Replacements in a nanobody directed at a DUF4286 protein

The starting design was a 124-residue nanobody (VHH), modelled with its CDR1 and CDR3 loops against a DUF4286 domain-containing protein from Xanthomonadales. All structures and outcomes here were computed, and none was confirmed by experiment.

Target sequence: MSAGVVYEVNLDLDAAIADDYRAWLGPHTREILALPGFLEARIHTQLDPPAEPGRVRLSVRYRLDRQESLDAYVRDHAPRMRADAVARFGDRFSATRRVLRED

Starting design: QVQLQESGGGLVQAGGSLRLSCTTSGFTFRRYAMSWFRQAPGEEREFVGAIIGGDGRTDYADSVKGRFTISRDNAKNTFYLQMNSLKTEDTAVYYCAKSNETNNYDDEEWYDYWGQGTQVTVSS

The predicted pose of the binder on its target:
């Protein structure tokens, strides 16, 4: 039996692009959900700690069936998915990522 | 647009030292990863080292640990590679790179912006 995993993407956005980023992010997360092993995605606005002035922070949590599915995503898809965001938004956003095991 | 400019390359004798600089066009380093990669003729590009995020932690390829040091000057939008105890195998074109992300900093596919490269040649 494999433990499920949560793939957490924490985004720091220039406030000036936040509405456009949110509009892009909906379809983007749905594309990712179609990949093997992705079970759900939820988008959150971070409330605490608050974003710095002029910034918006979002968190996207993907739930996956197992670590192997996430490894395949990172290997086979993540570079292109990242490149899509950079092509559209340049350096007006940044991201950090965490991987969590469901207990 | 983000631009990266390396400088400081050149010819140096084995055992010597060289300091590379990478200047980026204007914004803060603390949300990003900045790294050095190098490529010798006929070889794949390889990770040298990175400085990551707001706390400025560093990591290095095993082949350069203890000899190379990365630092940054946020006020000048510049980060540096100090190379000591140089070996002939360090001969390569050195590239600085920047990512919007701080994960996977040793994988060139995760870097979004690249400099043109600067040649370092270590003679015996």
């Amino acid at each position: 039996m494999s433990a499920g995993v949560v793939y957490e993407v924490n985004l720091d956005l220039d406030a000036a692009i936040a509405d456009d980023y949110r509009a892009w992010l909906g379809p983007h997360t749905r594309e990712i959900l179609a990949l093997p092993g992705f079970l759900e995605a939820r988008i959150h606005t971070q409330l605490d700690p608050p974003a710095e002035p002029g910034r918006v922070r979002l968190s996207v949590r993907y739930r996956l069936d197992r670590q192997e599915s996430l490894d395949a995503y990172v290997r086979d898809h993540a570079p292109r998915m990242r490149a899509d965001a950079v092509a559209r938004f340049g350096d007006r956003f940044s991201a950090t990522r965490r991987v969590l095991r469901e207990d | 647009q983000v631009q990266l400019q390396e400088s400081g390359g050149g010819l140096v004798q084995a055992g010597g030292s060289l300091r590379l600089s990478c200047t980026t066009s204007g914004f803060t380093f603390r949300r990003y990863a900045m790294s050095w990669f190098r490529q010798a003729p006929g070889e794949e590009r390889e990770f040298v080292g990175a400085i990551i995020g707001g706390d400025g932690r560093t990591d290095y390829a095993d082949s350069v640990k203890g000899r190379f040091t990365i630092s940054r000057d946020n006020a000048k939008n510049t980060f540096y590679l100090q190379m000591n105890s140089l070996k002939t195998e360090d001969t390569a074109v050195y590239y600085c790179a920047k990512s919007n992300e701080t994960n996977n900093y040793d994988d060139e596919e995760w870097y979004d912006y690249w400099g043109q490269g600067t040649q370092v040649t270590v003679s015996s």

Numbering is sequential along each chain and follows no antibody scheme. In CDR1, Arg30 and Arg31 formed salt bridges with target Glu52, and Arg31 also paired with target Asp12. Binder Val2, Phe27, Tyr32, Lys98 and Tyr113 gathered around Asp91 in a target loop. In CDR3, Asn100 hydrogen-bonded to the target backbone, while Glu101 and Trp110 lay against target Arg82, in a helix, and Arg97, in a strand. This design served as the first reference, meaning the best design so far, from which each variant was made.

Variant 1. With Arg31Tyr in CDR1 and Asn103Glu in CDR3 in place, the target was predicted to be engaged less well than by the reference. No reliable pose emerged. Tyrosine could not reproduce the salt bridges of Arg31 to target Asp12 and Glu52, which was a plausible cost. However, Asn103 had hydrogen-bonded to the backbone of target Arg97, so either replacement could have been responsible.

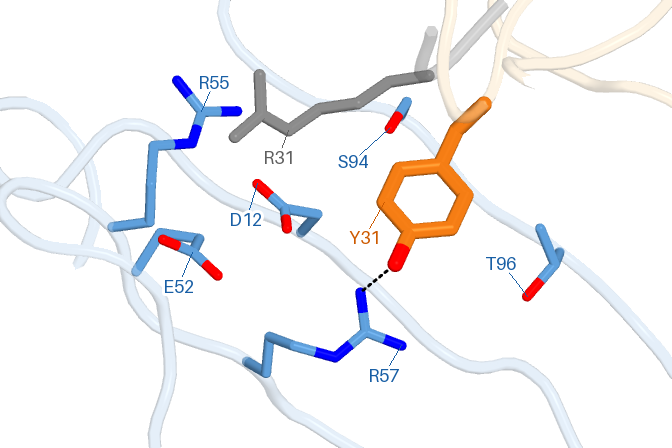
Arg31Tyr, with the old side chain in gray, the new one in orange, and target residues including Asp12, Glu52 and Arg55 in blue. Only one of the repeated predictions is pictured each time, with dashes for its possible hydrogen bonds; the discussion ignores those that don't recur across predictions.

Variant 2. CDR3 was altered by Ser99Gly and Glu101Leu, and the binder's modelled grip was greatly loosened. Ser99 had hydrogen-bonded to target Arg82, and Glu101 had formed salt bridges with target Arg82 and Arg97. The variant could not be placed with confidence, perhaps because the two replacements removed a hydroxyl and a negative charge facing this basic patch.

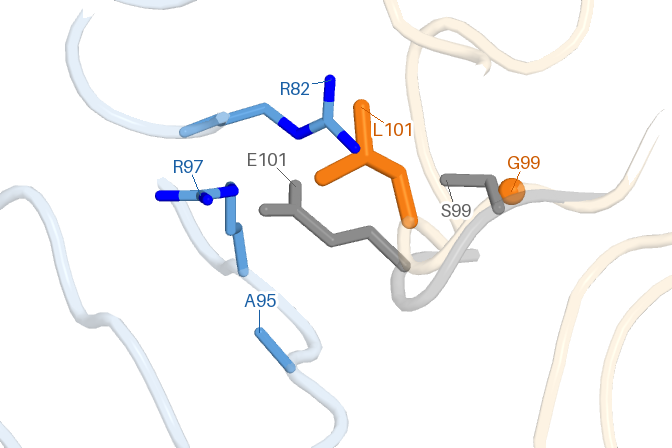
Ser99Gly and Glu101Leu laid onto the reference pose, with target Arg82, Ala95 and Arg97.

Variant 3. In the prediction, Tyr111Glu in CDR3 appeared to compromise binding severely, leaving no dependable pose. Tyr111 had only grazed target Arg82, so its contacts did not explain the loss. The ring may have supported the shape of the loop.

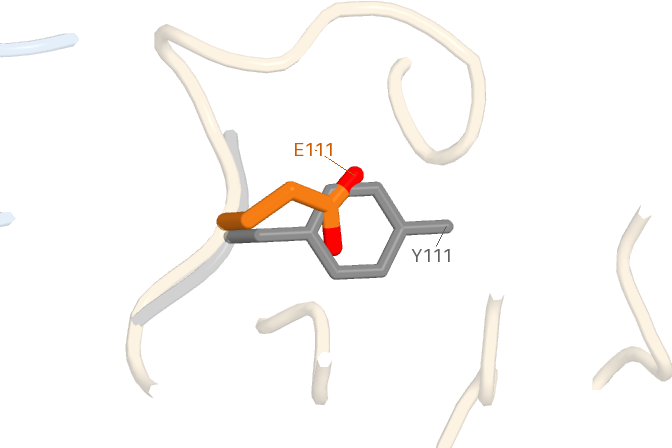
Tyr111Glu laid onto the reference pose, with no target residue close enough to draw.

Variant 4. Introducing Asn100Leu and Thr102Tyr into CDR3 gave a steep decline in predicted binding. Asn100 had hydrogen-bonded to the backbone of target Gly90 and Phe93, which a leucine side chain cannot do. Thr102 had only brushed target Ala95 and Thr96, although tyrosine might have crowded that strand. The new pose was uncertain, and the two effects could not be separated.

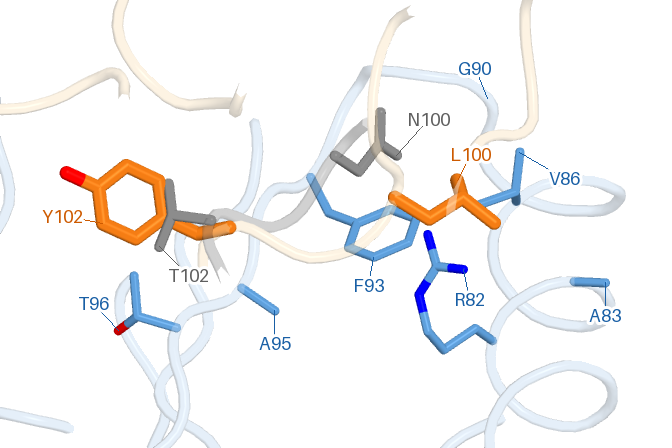
Asn100Leu and Thr102Tyr laid onto the reference pose, near target Gly90, Phe93, Ala95 and Thr96.

Variant 5. With Arg30Thr applied in CDR1, predicted binding was roughly maintained. The salt bridge to target Glu52 disappeared, and threonine found no lasting contact. That bridge seemed dispensable, possibly because binder Arg31 paired with the same glutamate. The replacement was not kept.

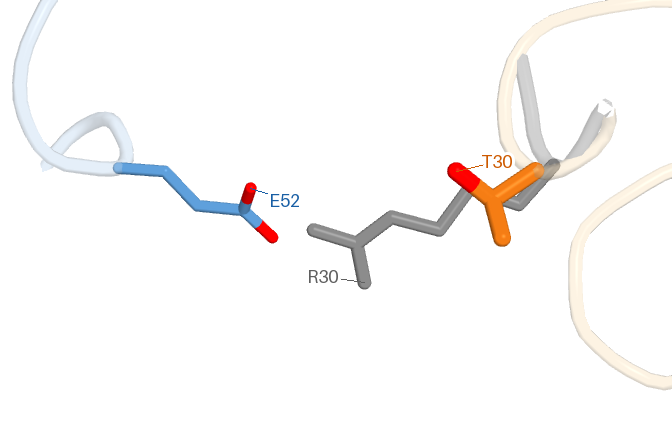
Arg30Thr beside target Glu52.

Variant 6. With Asn103Ser and Trp110Lys in CDR3, modelled engagement of the target was far worse than for the reference, still the starting design. Asn103 had touched target Arg97, and Trp110 had rested against target Ala78, Arg82 and Arg97. Lysine would exchange a broad ring for a positive charge beside two arginines. This was a likely penalty, but the pose was unresolved and serine may also have contributed.

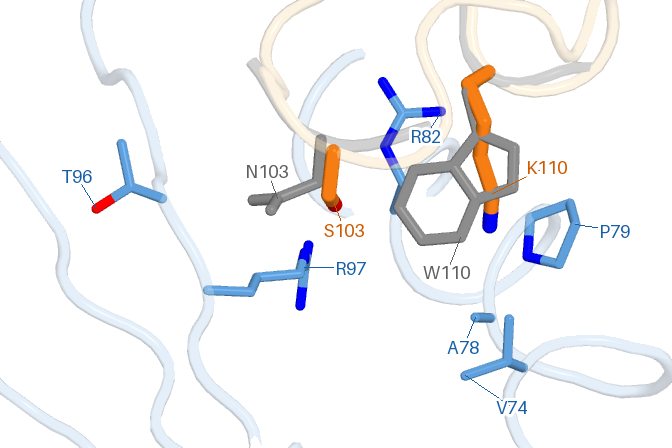
Asn103Ser and Trp110Lys laid onto the reference pose, near target Ala78, Arg82 and Arg97.

Variant 7. The binder was altered by Tyr32Phe in CDR1 and Asn104Phe in CDR3, which tightened its predicted grip. Tyr32 had hydrogen-bonded to the backbone of target Asp91 and touched Ser94. Without the hydroxyl, the ring lay against target Asp91, Phe93 and Ser94. Position 104 had no persistent target contact before or after. Elsewhere, binder Thr102 gained a backbone hydrogen bond with target Ala95, while binder Lys98 lost its salt bridge to Asp91. A closer fit along the target strand may have helped, though neither replacement could be credited alone. This variant became the reference.

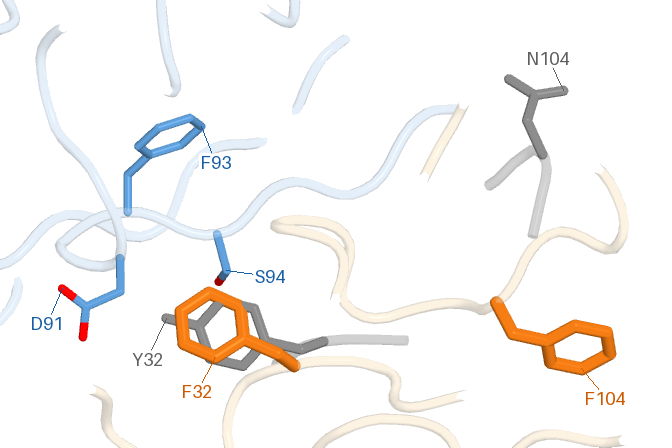
Tyr32Phe and Asn104Phe, with target Asp91, Phe93 and Ser94.

Variant 8. As modelled, Asn100Leu alone appeared to weaken binding greatly, and no trustworthy pose was found. Asparagine had nestled against target Val86 and Phe93 while bonding to the backbone of Gly90 and Phe93. Leucine is similar in size but nonpolar, which suggested that the hydrogen bonds mattered more than filling the space.

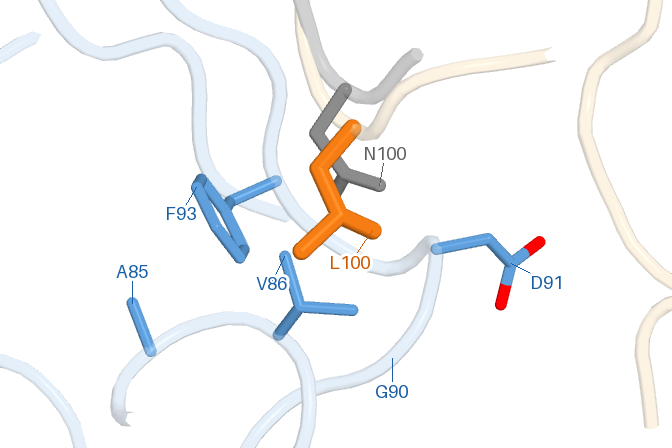
Asn100Leu laid onto the reference pose, near target Val86, Gly90 and Phe93.

Variant 9. Introducing Phe32Val and Trp110Glu brought a large decline in computed binding and left the pose undetermined. Two aromatic rings were removed together, one from target Asp91, Phe93 and Ser94, the other from target Arg82 and Arg97. Glutamate complemented the arginines in charge, but this apparently could not offset the combined loss of packing.

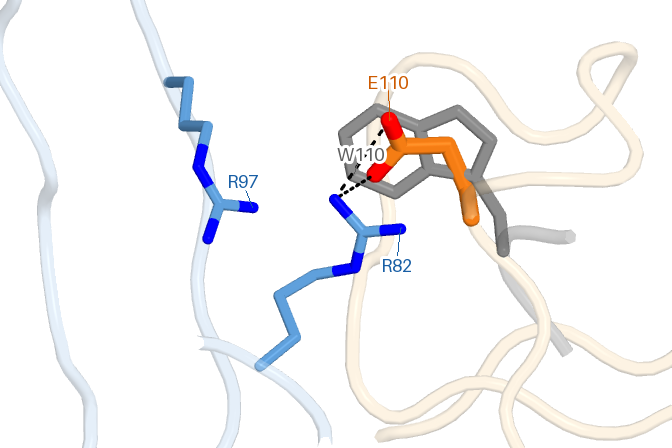
Trp110Glu beside target Arg82 and Arg97.

Variant 10. With Glu101Asp applied, binding was expected to be reduced. Aspartate kept the salt bridge to target Arg97 but lost glutamate's packing against Ala95 and Arg97. Other contacts shifted too: binder Thr102 gained a hydrogen bond to target Thr96, and binder Arg30 parted from target Glu52. Because the charge was unchanged, glutamate's extra methylene seemed to matter.

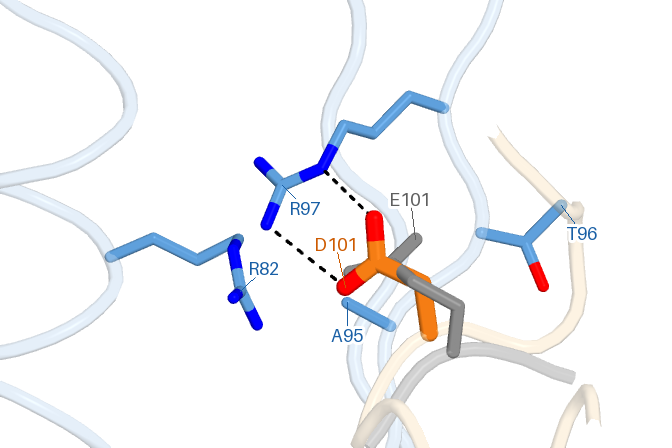
Glu101Asp among target Arg82, Ala95, Thr96 and Arg97.

Variant 11. With Trp110Tyr in place, the target was engaged worse than by the reference in the prediction. Tryptophan had spanned target Arg82 and Arg97, whereas tyrosine contacted only Arg82. New polar contacts from binder Glu109 and Asp112 to Arg82 did not compensate. The larger indole probably suited the site because it could lie against both arginines.

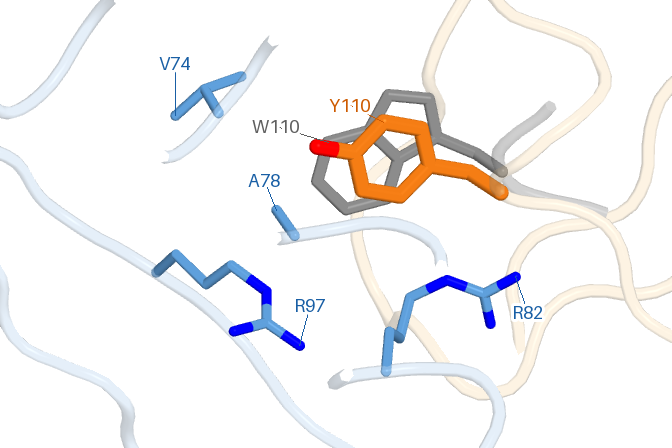
Trp110Tyr with target Val74, Ala78, Arg82 and Arg97.

Variant 12. CDR1 was altered by Gly26Arg, and the computed grip on the target was thereby tightened. Both glycine and arginine made only glancing contact with target Asp91, so the contacts offered no clear explanation. Longer-range attraction to that aspartate was one possibility. Arg26 was carried forward.

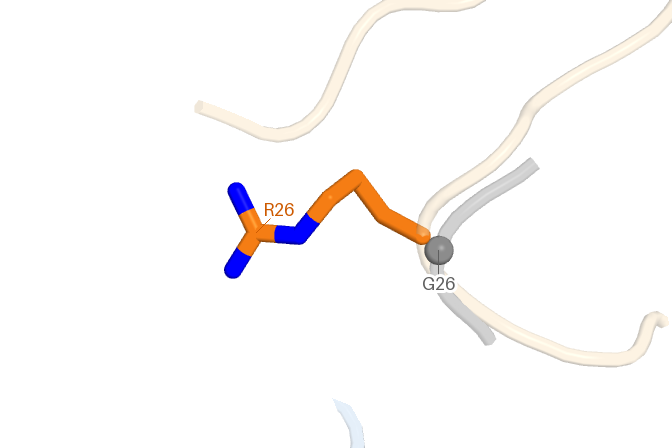
Gly26Arg, with no target residue near enough to be shown.

Variant 13. In the calculation, Asp112Pro in CDR3 appeared to boost binding. Proline sat against target Val86, as aspartate had. Binder Val2 and Lys98 regained contact with target Asp91, the latter through a salt bridge, while binder Phe27 lost its contact there. A nonpolar ring may have suited the valine better, or stiffened the loop in a useful shape. This variant became the reference.

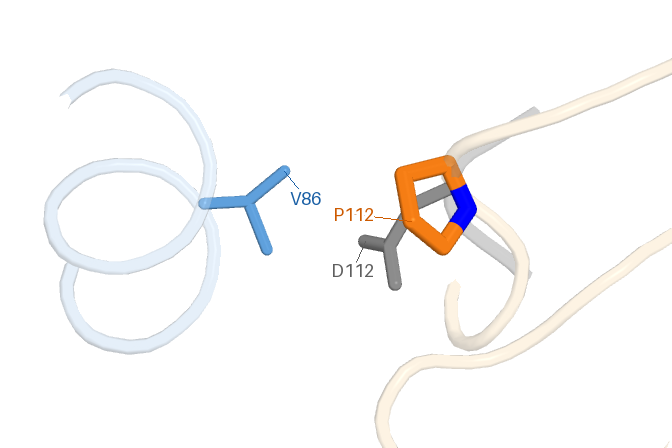
Asp112Pro beside target Val86.

Variant 14. Introducing the reversal Arg26Gly gave a decline in predicted binding. In the reference containing Pro112, Arg26 had formed a salt bridge with target Asp91. Glycine lost it, and binder Lys98 and Tyr113 also let go of Asp91, although Phe27 returned. Arginine seemed to help hold this cluster together and was retained.

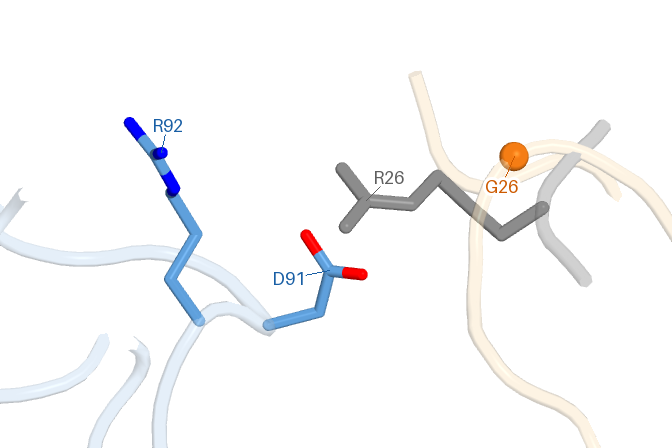
Arg26Gly with target Asp91 and Arg92.

Variant 15. With Phe32His applied, modelled binding stayed about the same. Histidine kept the packing against target Asp91 and Ser94, and traded packing against Phe93 for a hydrogen bond to its backbone. Binder Glu101 lost its packing with target Arg97. The gains and losses apparently balanced, and the reference was unchanged.

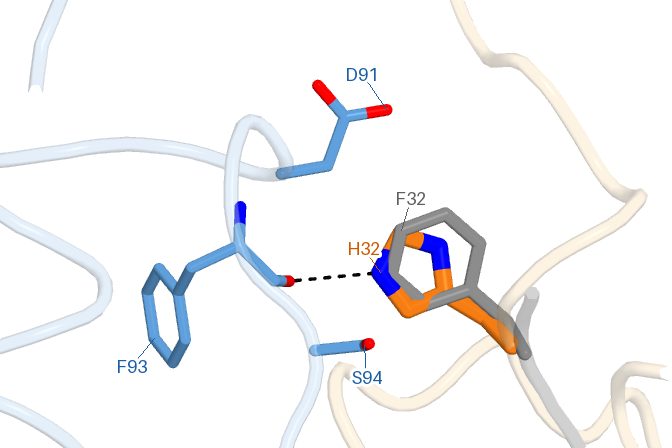
Phe32His beside target Asp91, Phe93 and Ser94.

Variant 16. With Phe32His and the CDR2 replacement Ile52Asn both in place, the target was predicted to be engaged better than by the reference. His32 made the same contacts as in variant 15, where it had been neutral. This pointed to Ile52Asn, alone or in concert with histidine. Binder position 52 had no stable target contact in either form, so the contacts left the gain unexplained. Both replacements were kept.

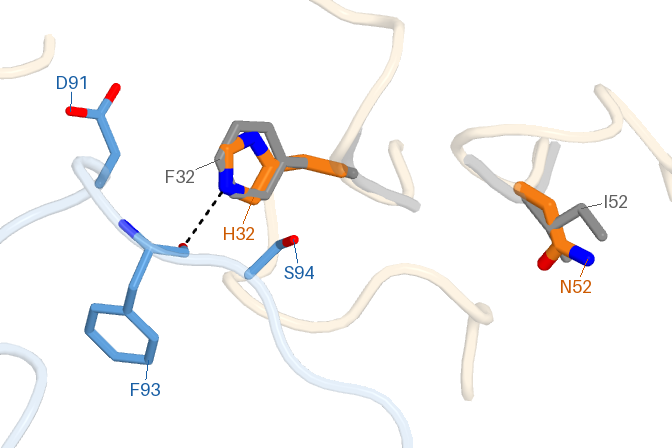
Phe32His and Ile52Asn, with target Asp91, Phe93 and Ser94.

Variant 16 was the best design overall, with a confidently modelled interface and far better predicted binding than the start. It carried Gly26Arg, Tyr32His, Ile52Asn, Asn104Phe and Asp112Pro.

Final design: QVQLQESGGGLVQAGGSLRLSCTTSRFTFRRHAMSWFRQAPGEEREFVGAINGGDGRTDYADSVKGRFTISRDNAKNTFYLQMNSLKTEDTAVYYCAKSNETNFYDDEEWYPYWGQGTQVTVSS

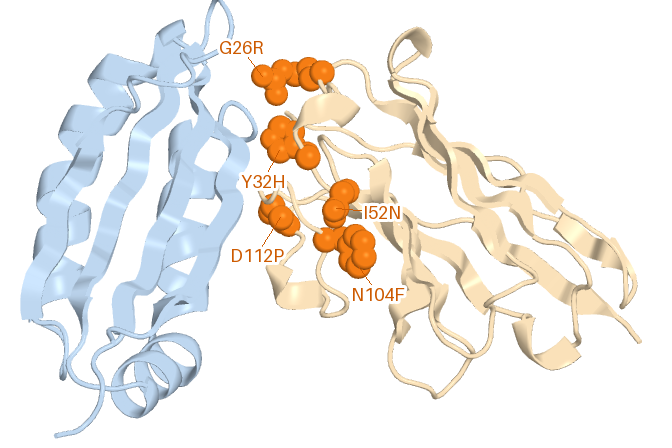
The whole final complex, with the target in pale blue, the binder in pale orange, and side chains that differ from the start as orange spheres.

For this target, the predictions favored a CDR3 built around three residues: asparagine at 100 to hydrogen-bond to the target backbone, glutamate at 101 to bring both charge and reach to target Arg97, and tryptophan at 110 to cover target Arg82 and Arg97. Proline was preferred to aspartate at binder position 112, beside target Val86. Around target Asp91, they favored arginine at binder position 26 and a phenylalanine or histidine ring at 32, accompanied by Lys98 and Tyr113.

Binder Arg31 seemed worth keeping opposite target Asp12 and Glu52, though it was never replaced alone, whereas Arg30 was dispensable. Binder Tyr111 and, alongside His32, Asn52 were favored despite little or no target contact. The predictions argued against leucine at 100, a shorter acid at 101, glutamate at 111, and a smaller ring at 110. Charged residues at 110 also fared poorly, although they were tried only in pairs with other replacements.